Researcher: The target is the Lin1233 protein, with this sequence: MWPNQMLEMLRNKHHTSDPFELCEILNIIVTPWNLANDTNGFYKYVRRNRFIFYNSNLSDYQVKYVVAHELGHAVLHTRLNATFTKSIHWSNLSKIEVEAHQFAVNLLLSEIELDKFETKRDICLFSGIPIEMERFINL

The starting design is a 76-residue helical minibinder: MSDDDEDGDISPEEFKKLLRAIIEGFLEGKISLKEFKEQLKSLQKMSSKFDSSTRYKIIREVFDDIGEEQEKQEKQ

A model of the two together, with the target as the first chain:
């Protein structure tokens, strides 16, 4: 609910669902860096600046999801620091991480015609959403 | 020691100092976003032999240190 409401506001105001375009419009600093192998990226807020660092070892499709996830933190949890690791402990996943994943999934699906796909797996493969995130797809 | 500088890589301590200087320079408006990204890219090349876990730990430490110092300053 909350992630989807924020997403709708951003799309209506800025007329894009591209996470990189949204970051540029919102003055969010996005830069690649050679991070730990078990880390996808992190979000940091300091002195009124929002930083997204993503791992330089990611593929283009992986980067898009990681940036979308960290953008979720930037717009939903602005002053909280966050790290997106490759290993996820679903039983202990915090509310703020759930919201960031829900935001990222909804953003990447926002212009996709979902009824063309038979499975959530096919949606993930087409949209660049990691298959383990299919649980955030609401059909 | 002194021999490890011949490969062009810096020490973890020097990496932390340079990274902090780049971030503070940007936050203080002394360098542009373009310069910030260029300097980060150059710094990464200078640390190519670093274990990636060490690099990530130092990045987190720099941001945490800056945030903690700002918080203390605002409470004074």
């Amino acid at each position: 609910m909350w992630p989807n409401q924020m997403l709708e506001m951003l799309r209506n105001k800025h007329h894009t669902s591209d996470p990189f375009e949204l970051c540029e419009i919102l003055n969010i600093i996005v830069t690649p860096w050679n991070l730990a192998n078990d880390t996808n990226g992190f979000y940091k807020y300091v002195r009124r600046n929002r930083f997204i660092f993503y791992n330089s070892n990611l593929s283009d499709y992986q980067v898009k999801y990681v940036v979308a996830h960290e953008l979720g933190h930037a717009v939903l949890h602005t002053r909280l620091n966050a790290t997106f690791t490759k290993s996820i402990h679903w039983s202990n996943l915090s509310k703020i991480e759930v919201e960031a994943h829900q935001f990222a999934v909804n953003l990447l699906l926002s212009e996709i015609e979902l009824d063309k796909f038979e499975t959530k797996r096919d949606i993930c493969l087409f949209s660049g959403i990691p298959i383990e995130m299919e649980r955030f797809i609401n059909l | 020691m002194s021999d490890d500088d011949e490969d062009g890589d810096i020490s973890p301590e020097e990496f932390k100092k340079l990274l902090r200087a780049i971030i503070e320079g940007f936050l203080e408006g002394k360098i542009s976003l373009k310069e910030f990204k260029e300097q980060l890219k150059s710094l990464q090349k200078m640390s190519s032999k670093f274990d990636s876990s060490t690099r990530y730990k130092i990045i987190r430490e720099v941001f945490d240190d800056i945030g903690e110092e700002q918080e203390k300053q605002e409470k004074q």

Where on the target does it sit?

Modeller: It covers a set of strands and their adjoining loops. The target offers nonpolar side chains at Ile29, Trp33, Phe42, Val46, Phe51 and Phe53, hydrogen-bonding groups around Asn34, and positive charges at Lys44 and Arg47. All structures and changes in binding here are predictions, not measurements.

Researcher: The first step pairs Arg55Ile with Phe63Ile in the binder's third helix. What happens?

Modeller: The modelled interaction gets weaker. Arg55 hydrogen-bonds to the backbone of target Asn34, whereas isoleucine only rests against target Trp33. The smaller Ile63 keeps target Lys44, Val46 and Phe53 but loses Phe51. Binder Lys37 and Gln44 also lose hydrogen bonds to the target backbone. Either substitution could be responsible, and the start remains the working design.

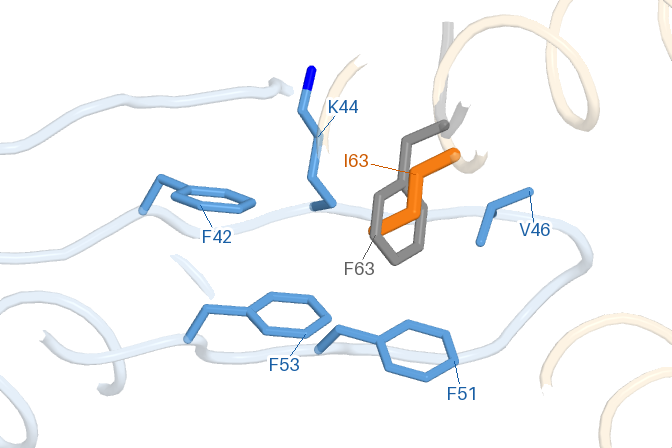
Phe63Ile near target Lys44, Val46, Phe51 and Phe53, with the old side chain gray, the new one orange and target residues blue. Only one of the repeated predictions is pictured each time, with dashes for its possible hydrogen bonds; a bond that most other predictions lack is treated as absent in the text.

Researcher: What about Leu40Phe, in the second helix?

Modeller: The modelled interface deteriorates. Leucine touches target Trp33 and Phe53. Phenylalanine keeps both and adds Thr31, but binder Ile66 loses target Val46. Perhaps the rigid ring is too bulky here and shifts how the helices sit.

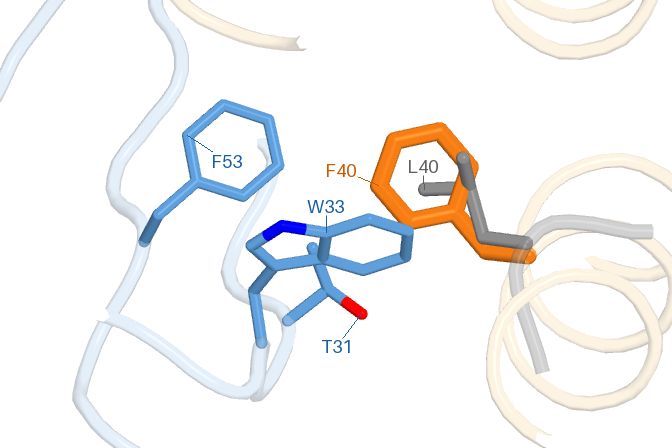
Leu40Phe beside target Thr31, Trp33 and Phe53.

Researcher: And Lys37Ile with Gln44Trp, on that same helix?

Modeller: The modelled interaction gets far weaker. Lys37 and Gln44 hydrogen-bond to the target backbone at Val30 and Asn34, respectively. Replacing both with hydrophobic side chains may remove polar anchors, but the variant cannot be placed reliably on the target, so its contacts are unknown.

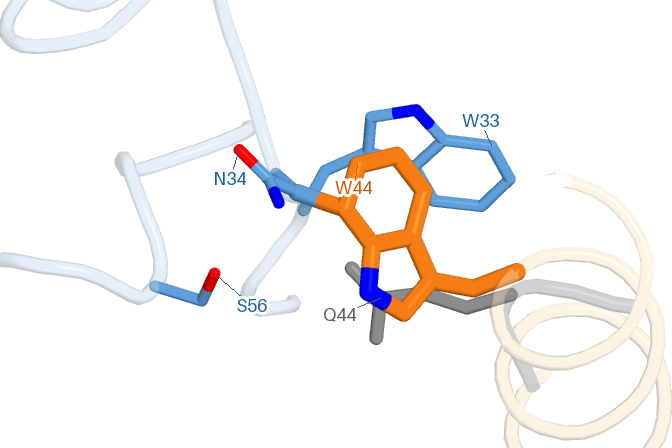
Gln44Trp with target Trp33, Asn34 and Ser56.

Researcher: How does Leu18Asp, in the first helix, fare with Gln44Lys?

Modeller: The modelled interface deteriorates sharply. The new lysine still lies against target Trp33 and Asn34, but lacks glutamine's bond to the Asn34 backbone. Binder position 18 has no lasting contact with the target before or after. Putting a charge in place of that leucine could disturb the binder's own fold, though this step cannot separate the two effects.

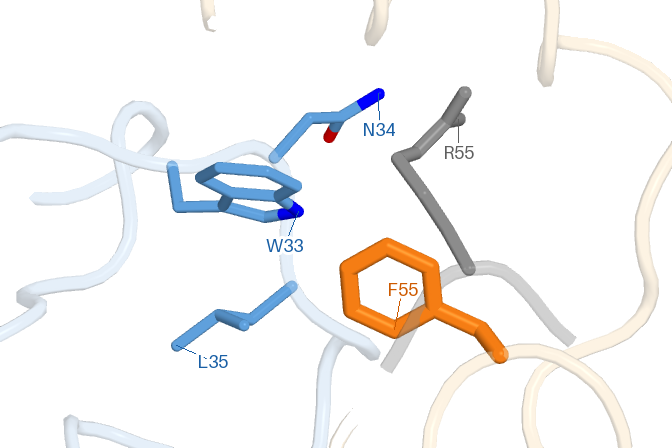
Arg55Phe, from the pairing with Phe15Trp, near target Trp33, Asn34 and Leu35.

Researcher: That pairing, Phe15Trp in the first helix with Arg55Phe in the third, is the step just before Leu18Asp with Gln44Lys. How does it compare with the start?

Modeller: It makes the modelled interaction weaker. Either ring at binder position 15 meets target Trp33. Phe55 also touches Trp33, giving up arginine's contact and hydrogen bond with target Asn34. The resemblance to Ile55 suggests that position 55 suits a polar side chain, although neither substitution is isolated. The start is still the working design.

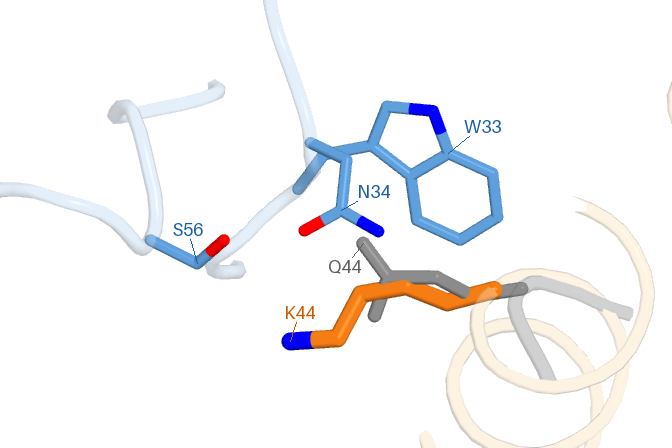
Gln44Lys, from the pairing with Leu18Asp, near target Trp33, Asn34 and Ser56.

Researcher: What does Ile59Leu do in the third helix?

Modeller: The modelled interaction gets stronger. Isoleucine touches target Trp33 and Phe42, and leucine reaches Phe53 as well. The two are equal in size, but leucine branches farther from the backbone, which probably fits this aromatic cluster better and generally suits a helix. Leu59 enters the working design.

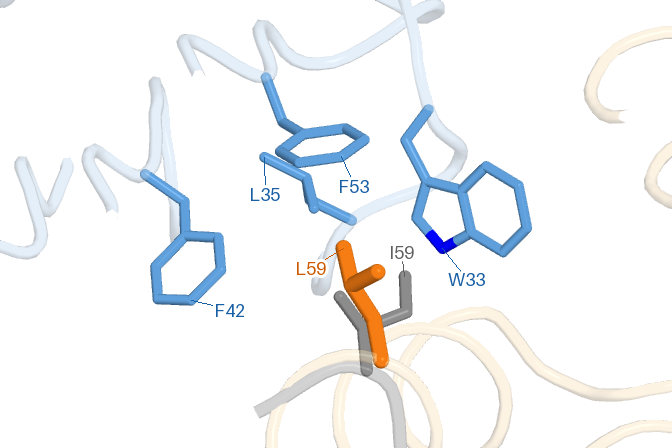
Ile59Leu among target Trp33, Leu35, Phe42 and Phe53.

Researcher: From there, what comes of Glu24Tyr in the first helix with Gln44Asn?

Modeller: The modelled interface is about as good as before. Tyr24 leans on target Arg47 where glutamate forms a salt bridge. Asn44 stays against target Trp33 and hydrogen-bonds to Asn34, replacing glutamine's bonds to the backbone of Pro32 and Asn34. These exchanges may roughly balance, and neither is kept.

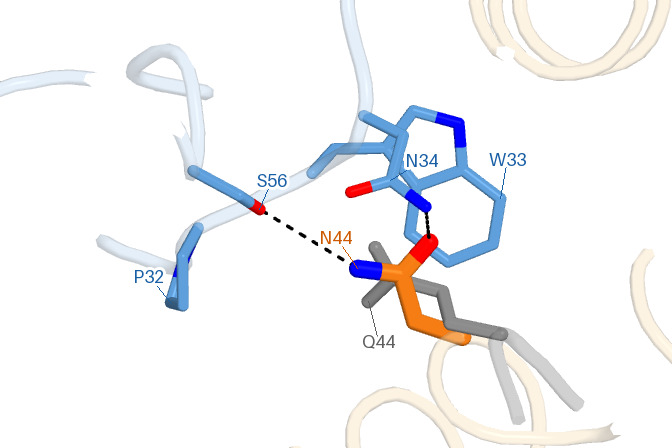
Gln44Asn alongside target Pro32, Trp33 and Asn34.

Researcher: And Leu40Lys alone?

Modeller: A weaker modelled interaction results. Lysine retains leucine's contact with target Trp33 and adds hydrogen bonds to Thr31 and the Pro32 backbone. Binder Glu28 gains a salt bridge to target Arg47, while binder Lys37 loses its bond to target Val30. The new bonds may not repay the cost of partly burying a charge.

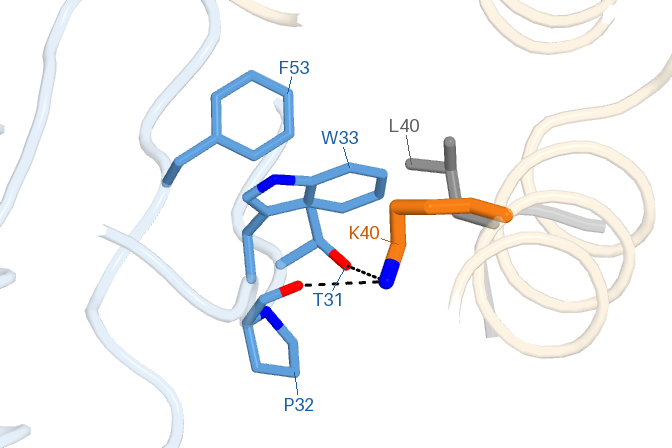
Leu40Lys near target Thr31, Pro32 and Trp33.

Researcher: What about Leu27Ile, in the first helix?

Modeller: The modelled interaction holds about steady. Leucine touches target Val46, Arg47, Asn49 and Phe51, and isoleucine keeps only Arg47 and Phe51. A new salt bridge from binder Glu28 to target Arg47 may compensate. Leu27 stays.

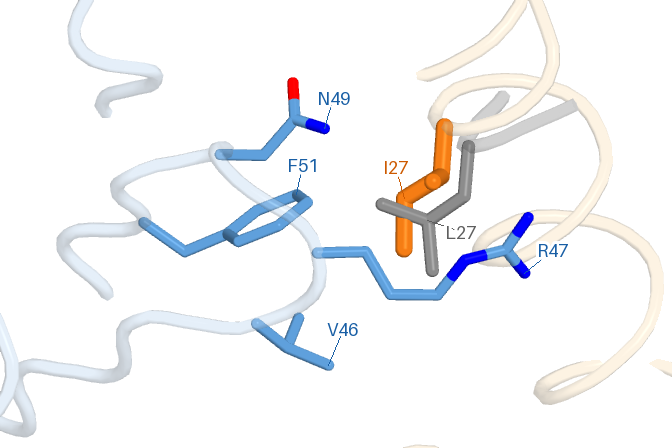
Leu27Ile with target Val46, Arg47, Asn49 and Phe51.

Researcher: How do Phe36Trp and Leu40Arg fare together in the second helix?

Modeller: With these, the modelled interface deteriorates. Position 36 leaves target Ile29 and Phe51 for Phe53 and a hydrogen bond to Thr31. Arg40 adds target Thr31 and Pro32 to the Trp33 contact. Meanwhile binder Phe15 loses Trp33, and binder Lys37 and Gln44 lose their bonds to target Val30 and Asn34. The larger side chains may be displacing their neighbours.

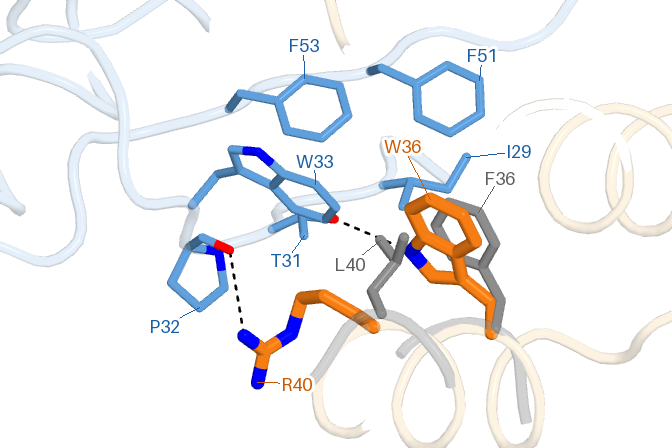
Leu40Arg and Phe36Trp near target Ile29, Thr31, Trp33, Phe51 and Phe53.

Researcher: And Leu40Met with Phe63Leu?

Modeller: The modelled interface improves, and both join the working design. Met40 touches target Trp33, as leucine does. Leu63 keeps target Lys44 and Phe53, gives up Val46 and Phe51, and gains Phe42. Aliphatic side chains may settle more easily against these rings, but neither substitution can be credited alone. Ile63 also lacks the Phe51 contact, so that loss by itself is a poor explanation for the first step.

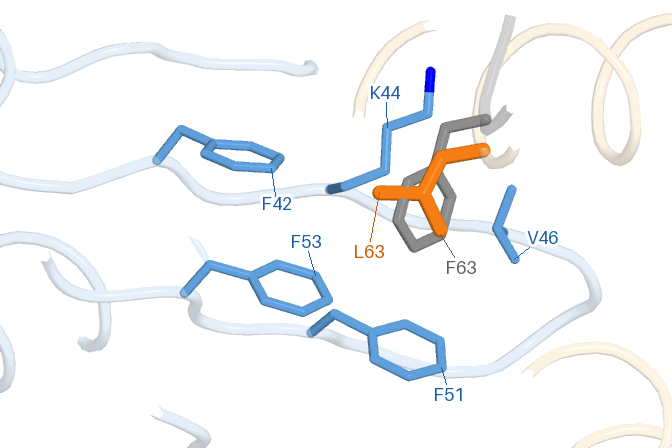
Phe63Leu among target Phe42, Lys44, Val46, Phe51 and Phe53.

Researcher: What follows from Met40Tyr with Arg55Tyr?

Modeller: The modelled interaction becomes much weaker. Tyr40 adds contact with target Thr31 and a bond to the Pro32 backbone, and Tyr55 lies against target Trp33 as well as Asn34. Binder Tyr56 gains a backbone bond to Asn34. However, binder Phe36 loses target Phe51, and binder Gln44 and Ser52 lose bonds to the target backbone at Asn34 and Leu35. Crowding by the rings is plausible, and would fit the phenylalanine variants at both positions.

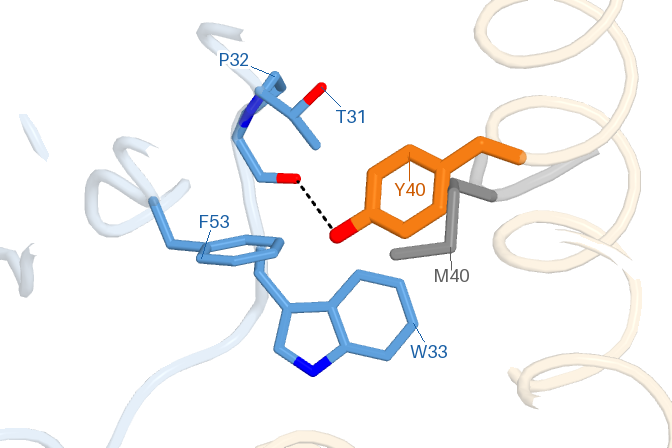
Met40Tyr beside target Thr31, Pro32 and Trp33.

Researcher: What about Leu33Ile and Gln44Asp, both in the second helix?

Modeller: There is little change in the modelled interaction. Binder Ile33 preserves the contact with target Ile29. Asp44 loses the bond to target Pro32 but bonds to both the backbone and side chain of Asn34. Binder Leu43 gains target Trp33, and binder Ser52 bonds to target Asn37. The contacts don't explain why these additions bring no benefit, and the working design stands.

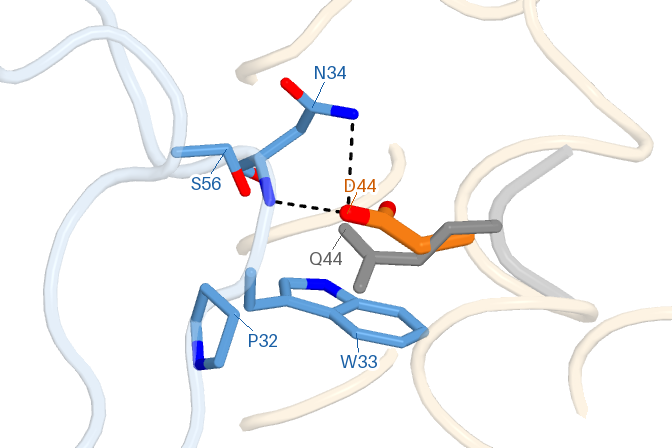
Gln44Asp near target Pro32, Trp33 and Asn34.

Researcher: And Arg55Gln with Gly67Asp, in the third helix?

Modeller: This pair makes the modelled interaction stronger. Gln55 keeps its backbone bond to target Trp33 and adds a hydrogen bond to Asn34, although binder Gln44 loses its own to that residue. Gly67 only grazes target Val46, whereas aspartate forms a salt bridge with target Lys44. Binder Glu24 and Glu28 pair with target Arg47, though the like charge of binder Arg20 also comes close. A more negative binder probably suits this positive patch, but the two contributions cannot be separated. Both substitutions are carried forward.

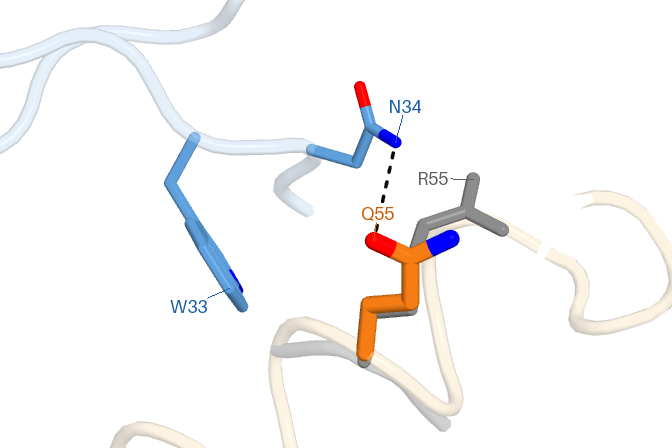
Arg55Gln with target Trp33 and Asn34.

Researcher: What does Tyr56His do on that helix?

Modeller: It leaves the modelled interaction essentially unchanged. Histidine keeps the backbone bond with target Asn34 and the contacts with Leu35 and Ala36. It trades target Phe42 for Thr39 and a bond to the Ala36 backbone, apparently an even exchange. Tyr56 stays.

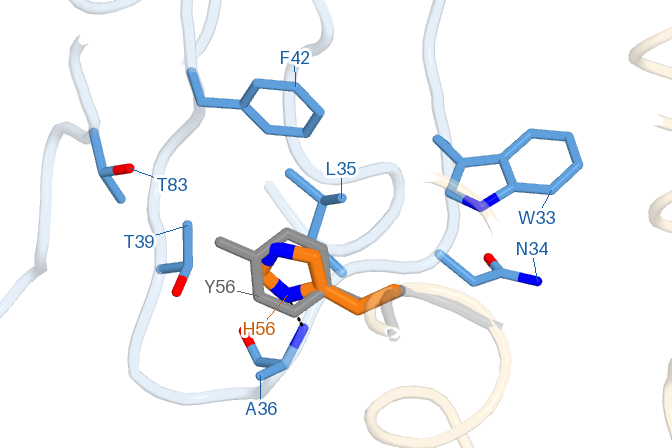
Tyr56His near target Leu35, Ala36, Thr39 and Phe42.

Researcher: And if Gln44Lys accompanies Tyr56His?

Modeller: The modelled interface neither improves nor deteriorates appreciably. Histidine makes the same trade. The new lysine keeps glutamine's contact with target Trp33, adds Asn34 and hydrogen-bonds to target Ser56. Binder Arg20 is no longer close to target Arg47, but binder Lys37 loses its bond to target Val30. Gains and losses may cancel, and the pair is not kept.

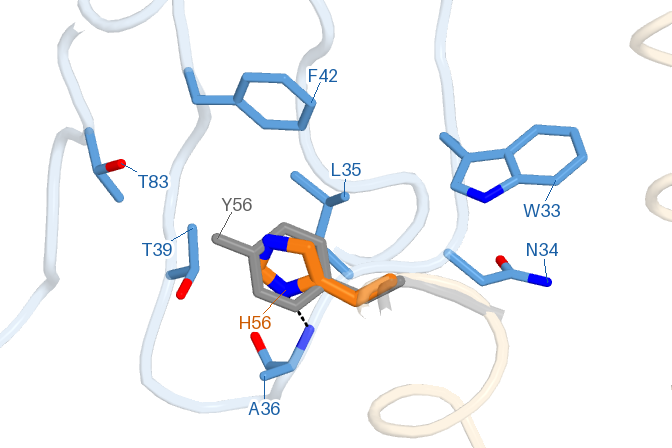
Tyr56His alongside target Asn34, Leu35, Ala36 and Thr39.

Researcher: What about Gln44Lys by itself?

Modeller: The modelled interaction stays about the same, so Gln44 remains. Lysine again reaches target Asn34 and Ser56, while binder Lys37 and Ser52 lose bonds to the target backbone. This tolerance points to Leu18Asp as the likelier cause of the earlier large decline, though the surrounding design now differs.

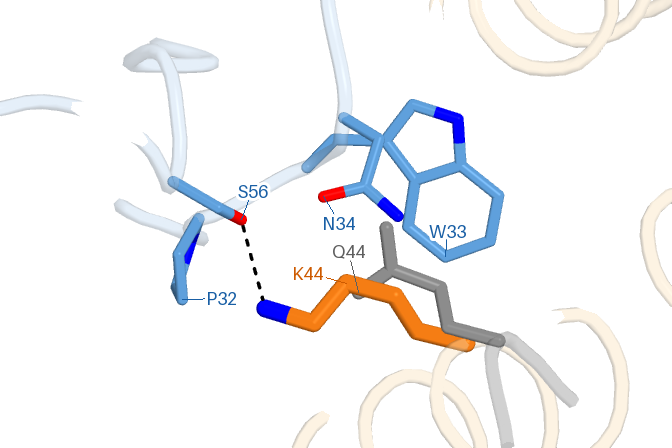
Gln44Lys beside target Trp33, Asn34 and Ser56.

Researcher: Which design is best overall?

Modeller: The working design with Leu40Met, Arg55Gln, Ile59Leu, Phe63Leu and Gly67Asp. Its modelled interaction is far stronger than the start's, and its interface is predicted with confidence. Its sequence is: MSDDDEDGDISPEEFKKLLRAIIEGFLEGKISLKEFKEQMKSLQKMSSKFDSSTQYKILREVLDDIDEEQEKQEKQ

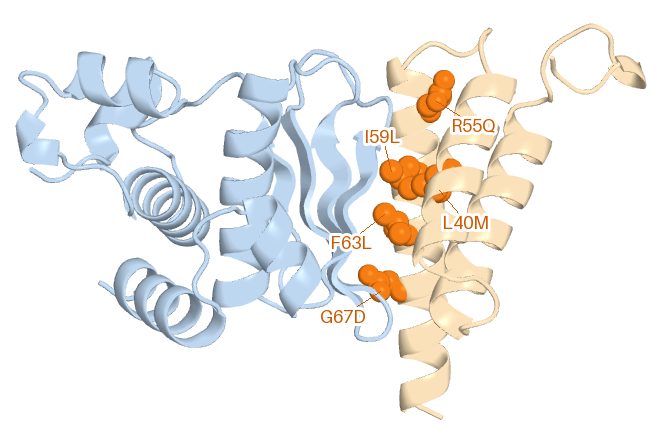
The whole final complex, with the target pale blue, the binder pale orange and side chains that differ from the start as orange spheres.

Researcher: So what does this target want from a binder?

Modeller: The predictions favor aliphatic side chains against target Trp33, Phe42 and Phe53: leucine at binder position 59, which has support on its own, and Met40 with Leu63, supported as a pair. Binder Phe15 and Leu19 also cover Trp33, while binder Phe26 and Phe36 cover target Ile29 and Phe51.

Around that centre, they favor polar partners: binder Gln55 for target Asn34, binder Asp64 and Asp67 for target Lys44, and binder Glu24 and Glu28 for target Arg47. Binder position 44 tolerates several polar side chains, 56 accepts tyrosine or histidine, and 27 accepts leucine or isoleucine.

They argue against rings or positive charges at binder position 40. On the evidence of paired substitutions, they also disfavor hydrophobic or aromatic residues at 55, a charge at 18, and making 37 and 44 hydrophobic together. Extra contacts from one side chain often bring no predicted gain when others are lost nearby.